Side-chain changes in a nanobody against a viral DNA-binding domain protein

The target was a DNA-binding domain protein from unclassified Caudoviricetes, possibly one domain of the full protein: MTTQTKAAMDKLLSEYNHNRSELARELEVSPAAVQAWYEKGSIPARTALKIEHITNGRYKAVELCNDFR

The starting nanobody, numbered sequentially along its chain, was: QVQLVESGGGSVQAGGSLRLSCAASGSISSFAAIGWYRQAPGKQRELVAAILYGGSLNYADFVKGRFTISRDNAKNTVYLQMNSLKPEDTAVYYCKALTFADDPAEPSEKYWGQGTQVTVSS

Computed backbone of the complex, before any changes:
């Protein structure tokens, strides 16, 4: 819902050439799960925390997941 | 069901310090996040600081190094050390916990404490 969350999620996807399937492979989730995140406008808390960890904080879980707000 | 009980609020002069505590009924090391929010009259509730699963810390920009969040896992307690307090910090401070849902597609479960009043006089 928030414009900050959408912006962070769009920036994340841009690193995968706007290809949701490539993002899904990196995160070891299904492409359908990634599709659902972008339709909802939020990445689930577990996955958002994983992204923060593997990117050494370049992407913050609080910016990717509305649950932390 | 997680219960959260805040304490440590009160009144202080500008420039002063307070330490807030949040005692949790569950093991805080297993939570997706635990932290502090505040709400001043007529304003939306806003994040102050949180400890995320794995230990990383998240502070709101307005904190600017004045507040420090910490935890004691043995006591299942989270602290907010608040230094250099300003009248603008006057608010009800709430402890919030998030627990992981079993289904990663479902939202985290959210739990709030009752809140503790912080009042900073000029």
């Amino acid at each position: 819902m928030t414009t900050q969350t959408k912006a962070a999620m769009d920036k994340l996807l841009s690193e995968y050439n706007h290809n949701r399937s490539e993002l899904a492979r990196e995160l070891e989730v299904s492409p359908a799960a990634v599709q659902a995140w972008y339709e909802k406008g939020s990445i689930p808390a577990r996955t958002a925390l994983k992204i923060e960890h593997i990117t050494n904080g370049r992407y913050k879980a609080v910016e990717l997941c509305n649950d932390f707000r | 069901q997680v219960q959260l009980v805040e304490s440590g609020g009160g009144s202080v002069q500008a420039g002063g310090s307070l330490r807030l505590s949040c005692a949790a009924s569950g093991s805080i090391s297993s939570f997706a996040a635990i932290g502090w929010y505040r709400q001043a009259p007529g304003k939306q509730r806003e994040l102050v600081a949180a400890i995320l699963y794995g230990g990383s810390l998240n502070y709101a920009d307005f904190v600017k190094g004045r507040f420090t969040i910490s935890r004691d896992n043995a006591k299942n307690t989270v602290y907010l050390q608040m230094n250099s307090l300003k009248p603008e910090d006057t608010a009800v401070y709430y402890c919030k916990a998030l627990t992981f849902a079993d289904d990663p597609a479902e939202p985290s479960e959210k739990y709030w404490g009752q809140g503790t009043q912080v009042t900073v006089s000029s």

Nothing was measured: every structure and effect described here is a computed prediction.

The first mutant was p.Phe100Ala + p.Asp102Trp + p.Lys110Arg, all in the binder's CDR3. Phe100 had packed against target Arg46 and Leu49, Asp102 had no consistent contact, and Lys110 had grazed target Asp67. Relative to the starting design, the predicted interaction was much weaker. No reliable pose emerged. Removing the aromatic ring may have cost hydrophobic contact, though the other changes could also have contributed.

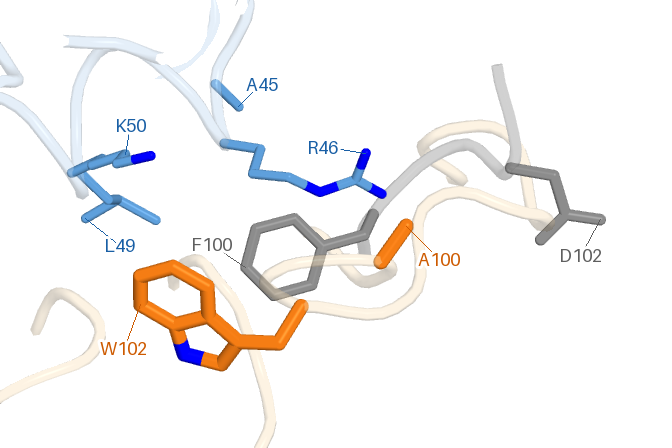
Binder changes p.Phe100Ala + p.Asp102Trp near target Arg46 and Leu49, with old side chains gray, new ones orange and target residues blue. In every panel, a dashed line is a polar contact in that particular model; some don't hold up in repeat predictions, and the text doesn't count them.

Next came p.Asp102Ile + p.Ser108Tyr, also in CDR3. Asp102 had no steady partner, whereas Ser108 had lain against target Asp67, hydrogen bonding to it through both backbone and side chain. The predicted binding outlook was strongly negative. The binder could not be placed with confidence. A tyrosine ring may have been too large for a spot where serine's small hydroxyl reached the carboxylate.

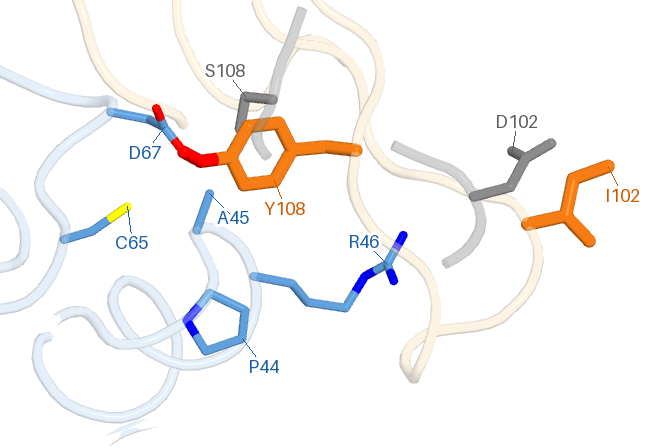
Binder changes p.Ser108Tyr + p.Asp102Ile with target Arg46 and Asp67.

In p.Leu98Asn + p.Ala105Thr, the CDR3 residues replaced were Leu98, which had rested on target Asp67 and Phe68, and Ala105, which had brushed target Lys40. The predicted outcome was no real change in binding, so the starting design remained the best design so far. Asn98 still packed on Phe68 and hydrogen bonded to the backbone of Asp67, while Thr105 brushed target Lys40 and Pro44. Binder Ala32 gained contact with Phe68, but binder Ala101 lost its backbone hydrogen bond to target Arg46. Gains and losses apparently balanced.

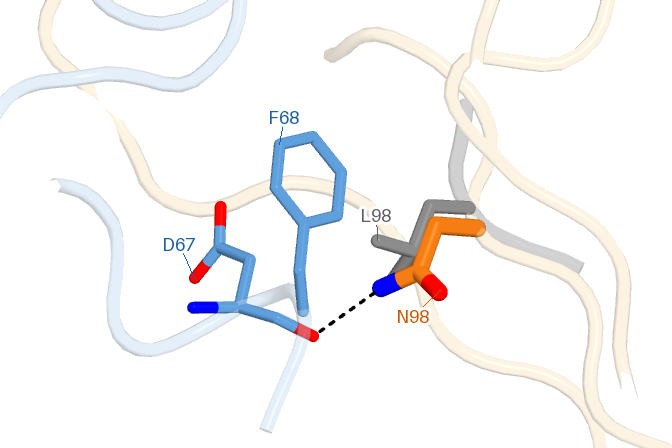
Binder change p.Leu98Asn beside target Asp67 and Phe68.

The mutant p.Ala32Ile + p.Ala33Ser + p.Leu52Ile involved CDR1 and CDR2. Ala32 had lightly touched target Leu49 and Phe68, Ala33 had packed on Phe68, and Leu52 had covered target Leu49 and Val62. Against the best design so far, its predicted binding was judged worse. Its pose was uncertain. Added bulk in CDR1 or altered branching at 52 might have spoiled the fit to this hydrophobic surface.

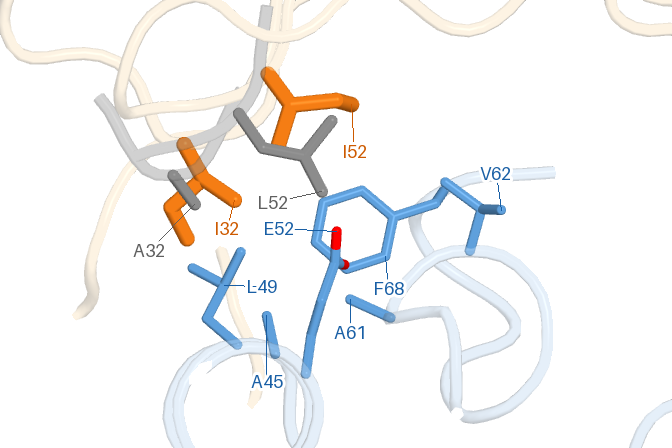
Binder changes p.Leu52Ile + p.Ala32Ile with target Leu49, Val62 and Phe68.

Back in CDR3, p.Leu98Ile + p.Ala101Trp replaced the leucine on target Asp67 and Phe68 and the alanine whose backbone bonded to target Arg46. The pair made the modelled interaction far weaker. There was no dependable pose to inspect. Tryptophan was the more drastic substitution and may have disturbed the loop, but it was not tested alone.

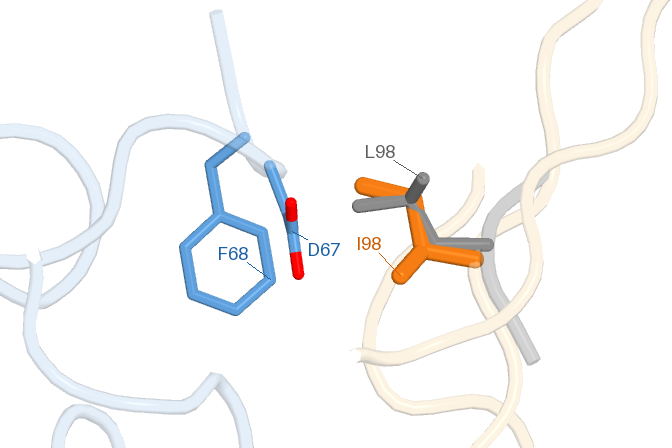
Binder change p.Leu98Ile next to target Asp67 and Phe68.

With p.Pro104Tyr + p.Ser108Lys, CDR3 gave up a proline that skimmed target Pro44 and Arg46 and the serine bonded to target Asp67. The computed outlook for binding was negative. No convincing arrangement was found. Lysine can pair with aspartate, but it may have been too long here, and losing proline could have loosened the loop.

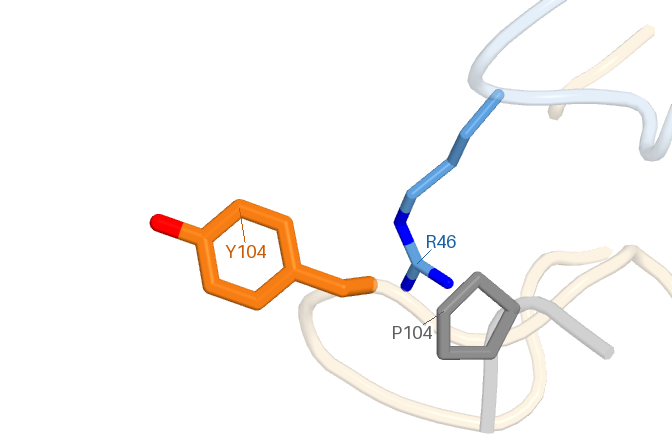
Binder change p.Pro104Tyr near target Arg46, laid onto the earlier design's pose.

The next mutant, p.Tyr53Lys + p.Phe100Leu + p.Pro104Val, spanned CDR2 and CDR3. Tyr53 had only just reached target Leu49, Phe100 had packed on target Arg46 and Leu49, and Pro104 had skimmed target Pro44 and Arg46. The outcome was essentially unchanged predicted binding, and the changes were not kept. Lys53 packed on Leu49, Leu100 on target Ala45 and Arg46, and Val104 on Arg46. Binder Ala32 gained contact with target Phe68, while Ser108 lost both hydrogen bonds to target Asp67. The new packing may have compensated for the missing ring and bonds.

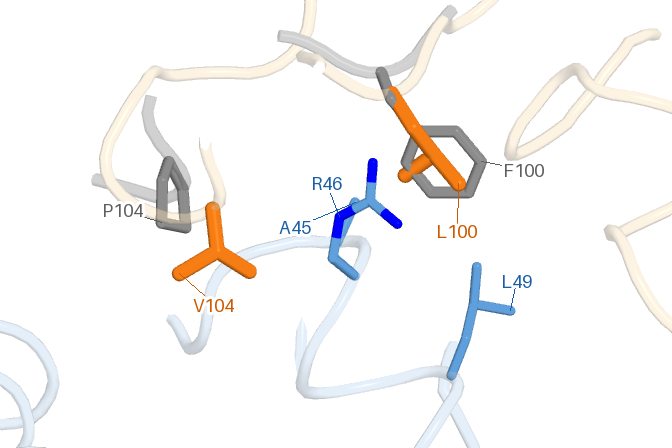
Binder changes p.Phe100Leu + p.Pro104Val with target Ala45, Arg46 and Leu49.

In p.Asn58Leu + p.Pro107Arg, the original CDR2 asparagine had sat against target Val62, and the CDR3 proline had grazed target Asp67. This mutant was predicted to bind worse than the best design so far. Leu58 still met Val62, and Arg107 formed a salt bridge with Asp67. However, binder Leu52 lost Val62, Ala101 lost its bond to target Arg46, and Ser108 lost its side-chain bond to Asp67. One new charge pair apparently did not repay the contacts lost around it.

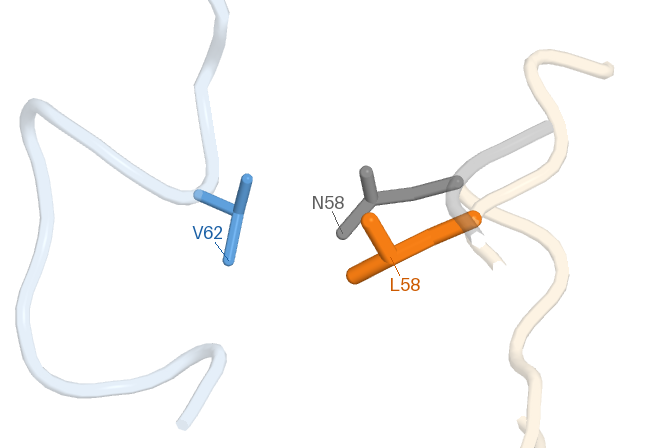
Binder change p.Asn58Leu against target Val62.

The combination p.Leu98Tyr + p.Phe100Lys + p.Ala101Thr altered the CDR3 stretch that had packed on target Asp67, Phe68, Arg46 and Leu49 and made a backbone bond to Arg46. The interaction was computed to be much weaker. The complex had no well-defined pose. Lysine at 100 would bring positive charge toward Arg46, and tyrosine at 98 might crowd Phe68.

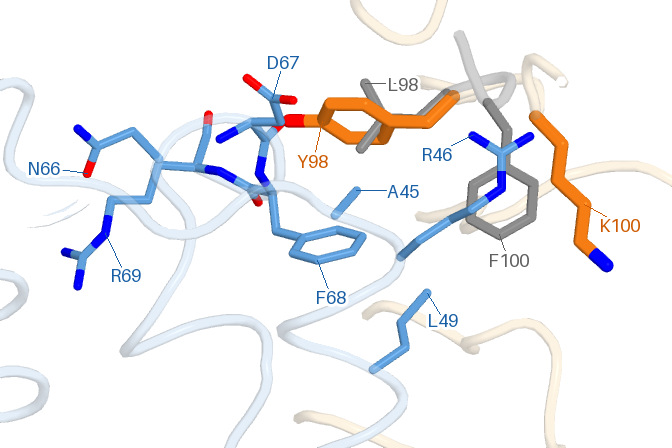
Binder changes p.Leu98Tyr + p.Phe100Lys near target Arg46, Leu49, Asp67 and Phe68, laid onto the earlier design's pose.

Then came p.Lys96Arg + p.Ser108Asn in CDR3. Lys96 had hydrogen bonded to the backbone of target Asp67 and Arg69, and Ser108 had bonded twice to Asp67. The predicted binding outlook was neutral, and the starting design stayed in place. Arg96 kept only the Asp67 bond, and Asn108 merely brushed target Ala45 and Asp67. Arginine preserved a positive hydrogen bond donor near the target's C-terminus, but the contacts did not explain why the lost bonds cost so little.

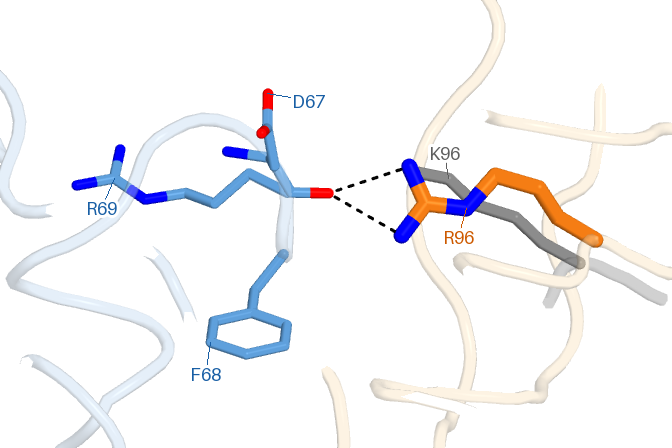
Binder change p.Lys96Arg with target Asp67, Phe68 and Arg69.

The mutant p.Leu52Gln + p.Lys110Gly replaced the CDR2 leucine on target Leu49 and Val62 and the CDR3 lysine at the edge of target Asp67. The result was a large predicted loss of binding. No trustworthy pose was obtained. A polar amide would suit those two hydrocarbon side chains poorly, and glycine removed a positive charge near the aspartate.

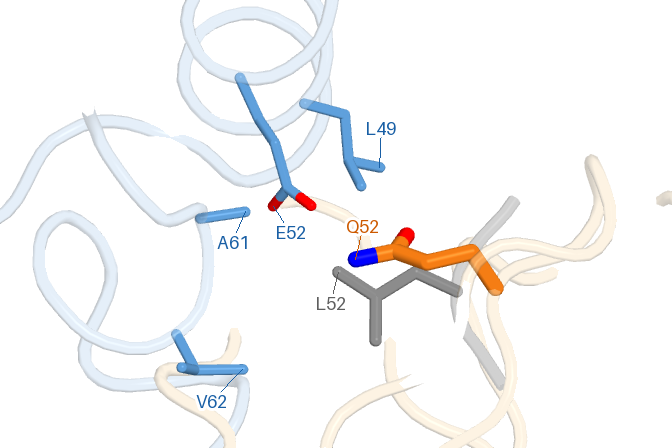
Binder change p.Leu52Gln near target Leu49 and Val62, laid onto the earlier design's pose.

In p.Lys96Glu + p.Leu98Ile + p.Phe100Ile, three CDR3 contacts were involved: Lys96 with the backbone of target Asp67 and Arg69, Leu98 with target Asp67 and Phe68, and Phe100 with target Arg46 and Leu49. Compared with the best design so far, modelled binding was worse. Placement of the binder was unreliable. Glutamate cannot donate lysine's hydrogen bonds and could be repelled by Asp67, making it one plausible cause.

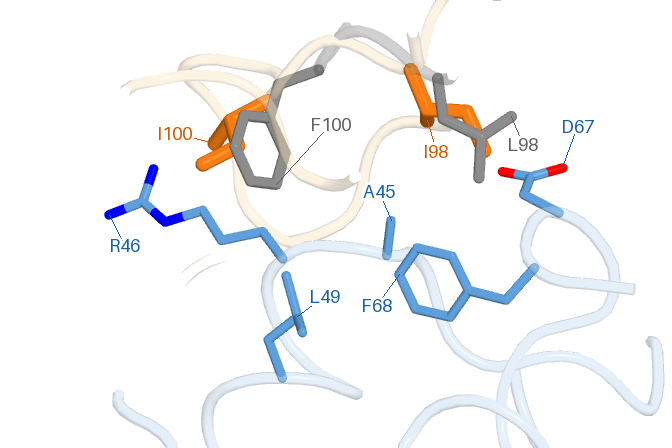
Binder changes p.Leu98Ile + p.Phe100Ile with target Arg46, Leu49, Asp67 and Phe68.

The pair p.Ala32Arg + p.Phe100Leu exchanged the CDR1 alanine that grazed target Leu49 and Phe68 and the CDR3 ring on target Arg46 and Leu49. It made the expected interaction far weaker. The pose was unresolved. Leu100 had been tolerated in different company, which cast suspicion on a long, charged arginine facing hydrophobic residues.

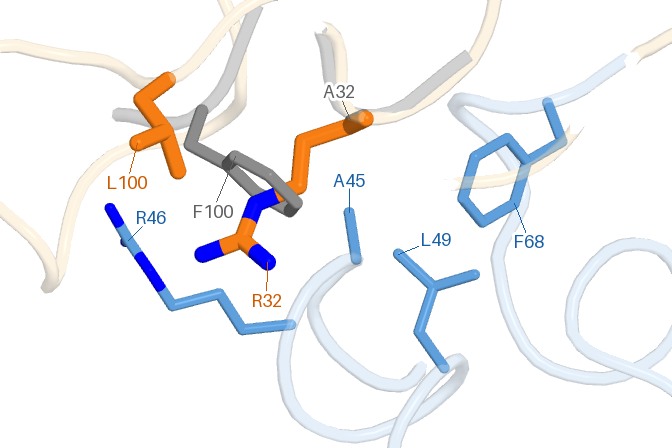
Binder changes p.Phe100Leu + p.Ala32Arg near target Arg46, Leu49 and Phe68, laid onto the earlier design's pose.

Next was p.Ala33Thr + p.Phe100Ile + p.Lys110Arg. Ala33 had contacted target Phe68, Phe100 had covered target Arg46 and Leu49, and Lys110 had barely reached target Asp67. The outlook for binding was predicted to be very poor. No credible pose resulted. Threonine may have crowded Phe68 while isoleucine covered less surface than the ring, though the effects could not be separated.

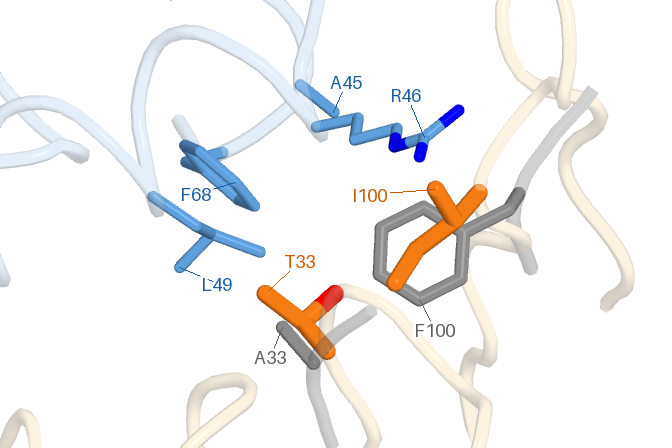
Binder changes p.Phe100Ile + p.Ala33Thr with target Arg46, Leu49 and Phe68.

The mutant p.Ala33Phe + p.Phe100Leu again varied the binder residues lying on target Phe68 and on target Arg46 and Leu49, respectively. The computed outcome was a loss of binding. Its position on the target was doubtful. Every mutant so far that enlarged residue 33 had fared worse, suggesting little room there, although each carried other changes.

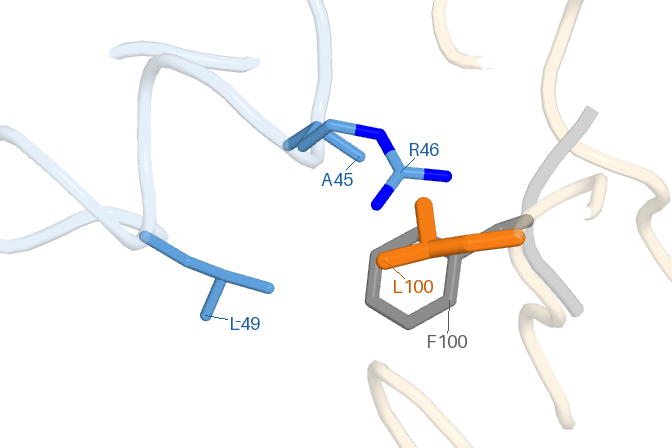
Binder change p.Phe100Leu beside target Ala45, Arg46 and Leu49.

In p.Ala33Gly + p.Leu98Ile, both original residues had packed on target Phe68, and Leu98 had also met target Asp67. Its predicted binding was judged far better, and it became the best design so far, with both changes carried forward. Gly33 only grazed Phe68, Ile98 kept both of leucine's contacts, and binder Ala32 now packed on Phe68. Ala101 lost its bond to target Arg46. Removing a methyl group may have let Phe68 settle more snugly against the binder. Ile98 had appeared in two poorer mutants, so any benefit from it probably depended on its partners.

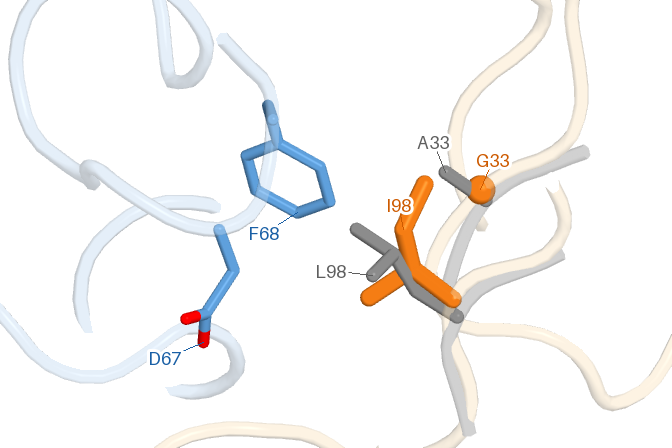
Binder changes p.Leu98Ile + p.Ala33Gly with target Asp67 and Phe68.

On this new background came p.Lys96Tyr + p.Ser108Asn + p.Lys110Leu. Lys96 had bonded to the backbone of target Asp67 and Arg69, Ser108 had bonded to Asp67, and Lys110 by now packed on Asp67 and formed a salt bridge with it. Relative to the best design so far, the predicted interaction was much weaker. A reliable pose was lacking. Since Asn108 had been tolerated earlier, removing both positive charges near the aspartate was the likelier cause.

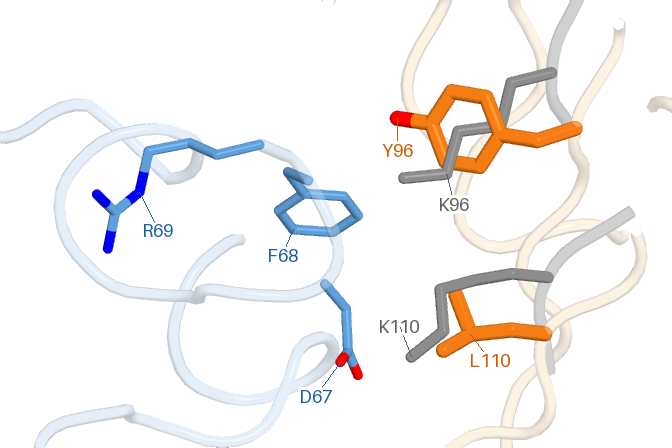
Binder changes p.Lys96Tyr + p.Lys110Leu with target Asp67, Phe68 and Arg69.

The mutant p.Ser56Arg + p.Thr99Val + p.Glu109Lys replaced a CDR2 serine that had hydrogen bonded to target Glu52, along with two CDR3 residues without steady contacts. The predicted binding outlook was positive, and all three changes joined the best design so far. Arg56 packed on Glu52 and formed a salt bridge with it, while Val99 and Lys109 still had no regular partner. The charge pair was the most visible explanation, but indirect effects of the other two on loop shape or overall charge could not be excluded.

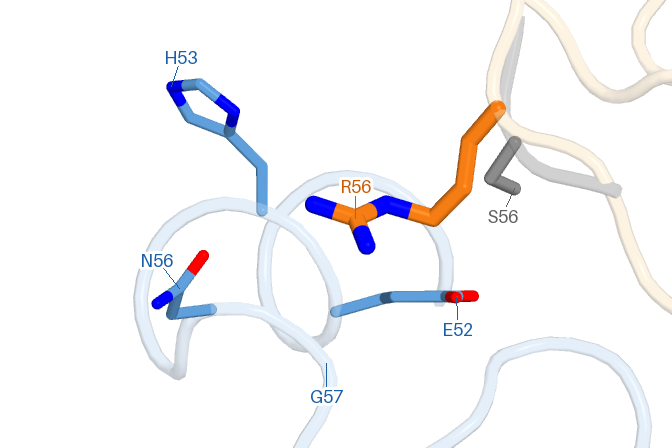
Binder change p.Ser56Arg with target Glu52, His53, Asn56 and Gly57.

In p.Ala32Val + p.Phe100Leu, Ala32 had packed on target Phe68, and Phe100 on target Ala45, Arg46 and Leu49. The outcome was a large loss of predicted binding, and neither change was kept. Val32 reached both Leu49 and Phe68, and binder Tyr53 gained Leu49, but Leu100 no longer packed on it. Binder Tyr37 lost Phe68, and Ile98 lost target Asp67. The larger valine may have shifted the target out of its close fit, with the smaller leucine possibly adding to the loss.

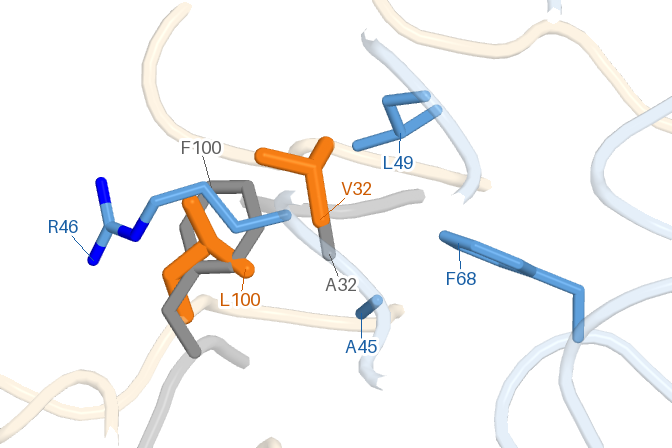
Binder changes p.Phe100Leu + p.Ala32Val with target Ala45, Arg46, Leu49 and Phe68.

The best design overall carried p.Ala33Gly + p.Ser56Arg + p.Leu98Ile + p.Thr99Val + p.Glu109Lys. It was predicted to bind far better than the start, with moderate confidence in its interface. Its sequence was: QVQLVESGGGSVQAGGSLRLSCAASGSISSFAGIGWYRQAPGKQRELVAAILYGGRLNYADFVKGRFTISRDNAKNTVYLQMNSLKPEDTAVYYCKAIVFADDPAEPSKKYWGQGTQVTVSS

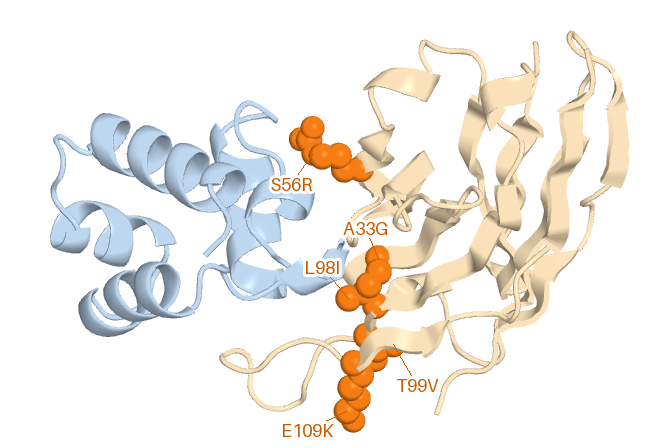
The final complex, with the target pale blue, the binder pale orange and side chains that differ from the start as orange spheres.

The predictions favored a close hydrophobic fit around target Phe68, supplied by binder Ala32, Leu52, Ile98 and framework Tyr37, which also bonded to the Phe68 backbone and packed on target Arg69. Small residues were preferred nearby, with alanine at binder position 32 and glycine at 33. Leu52 also covered target Leu49 and Val62, with binder Leu47 and Asn58 joining it on Val62. Binder Phe100 suited target Ala45, Arg46 and Leu49; leucine broke even there in only one combination.

Around that core, the predictions favored positive charges and hydrogen bond donors: binder Lys96 for the backbone of target Asp67 and Arg69, Ser108 and Lys110 for Asp67, and Arg56 for target Glu52. They argued against enlarging binder residues 32 and 33, making 52 polar, placing alanine, isoleucine or lysine at 100, putting a large side chain at 108, or removing the positive charges at 96 and 110. Because every mutant combined changes, these preferences remained inferences about individual positions.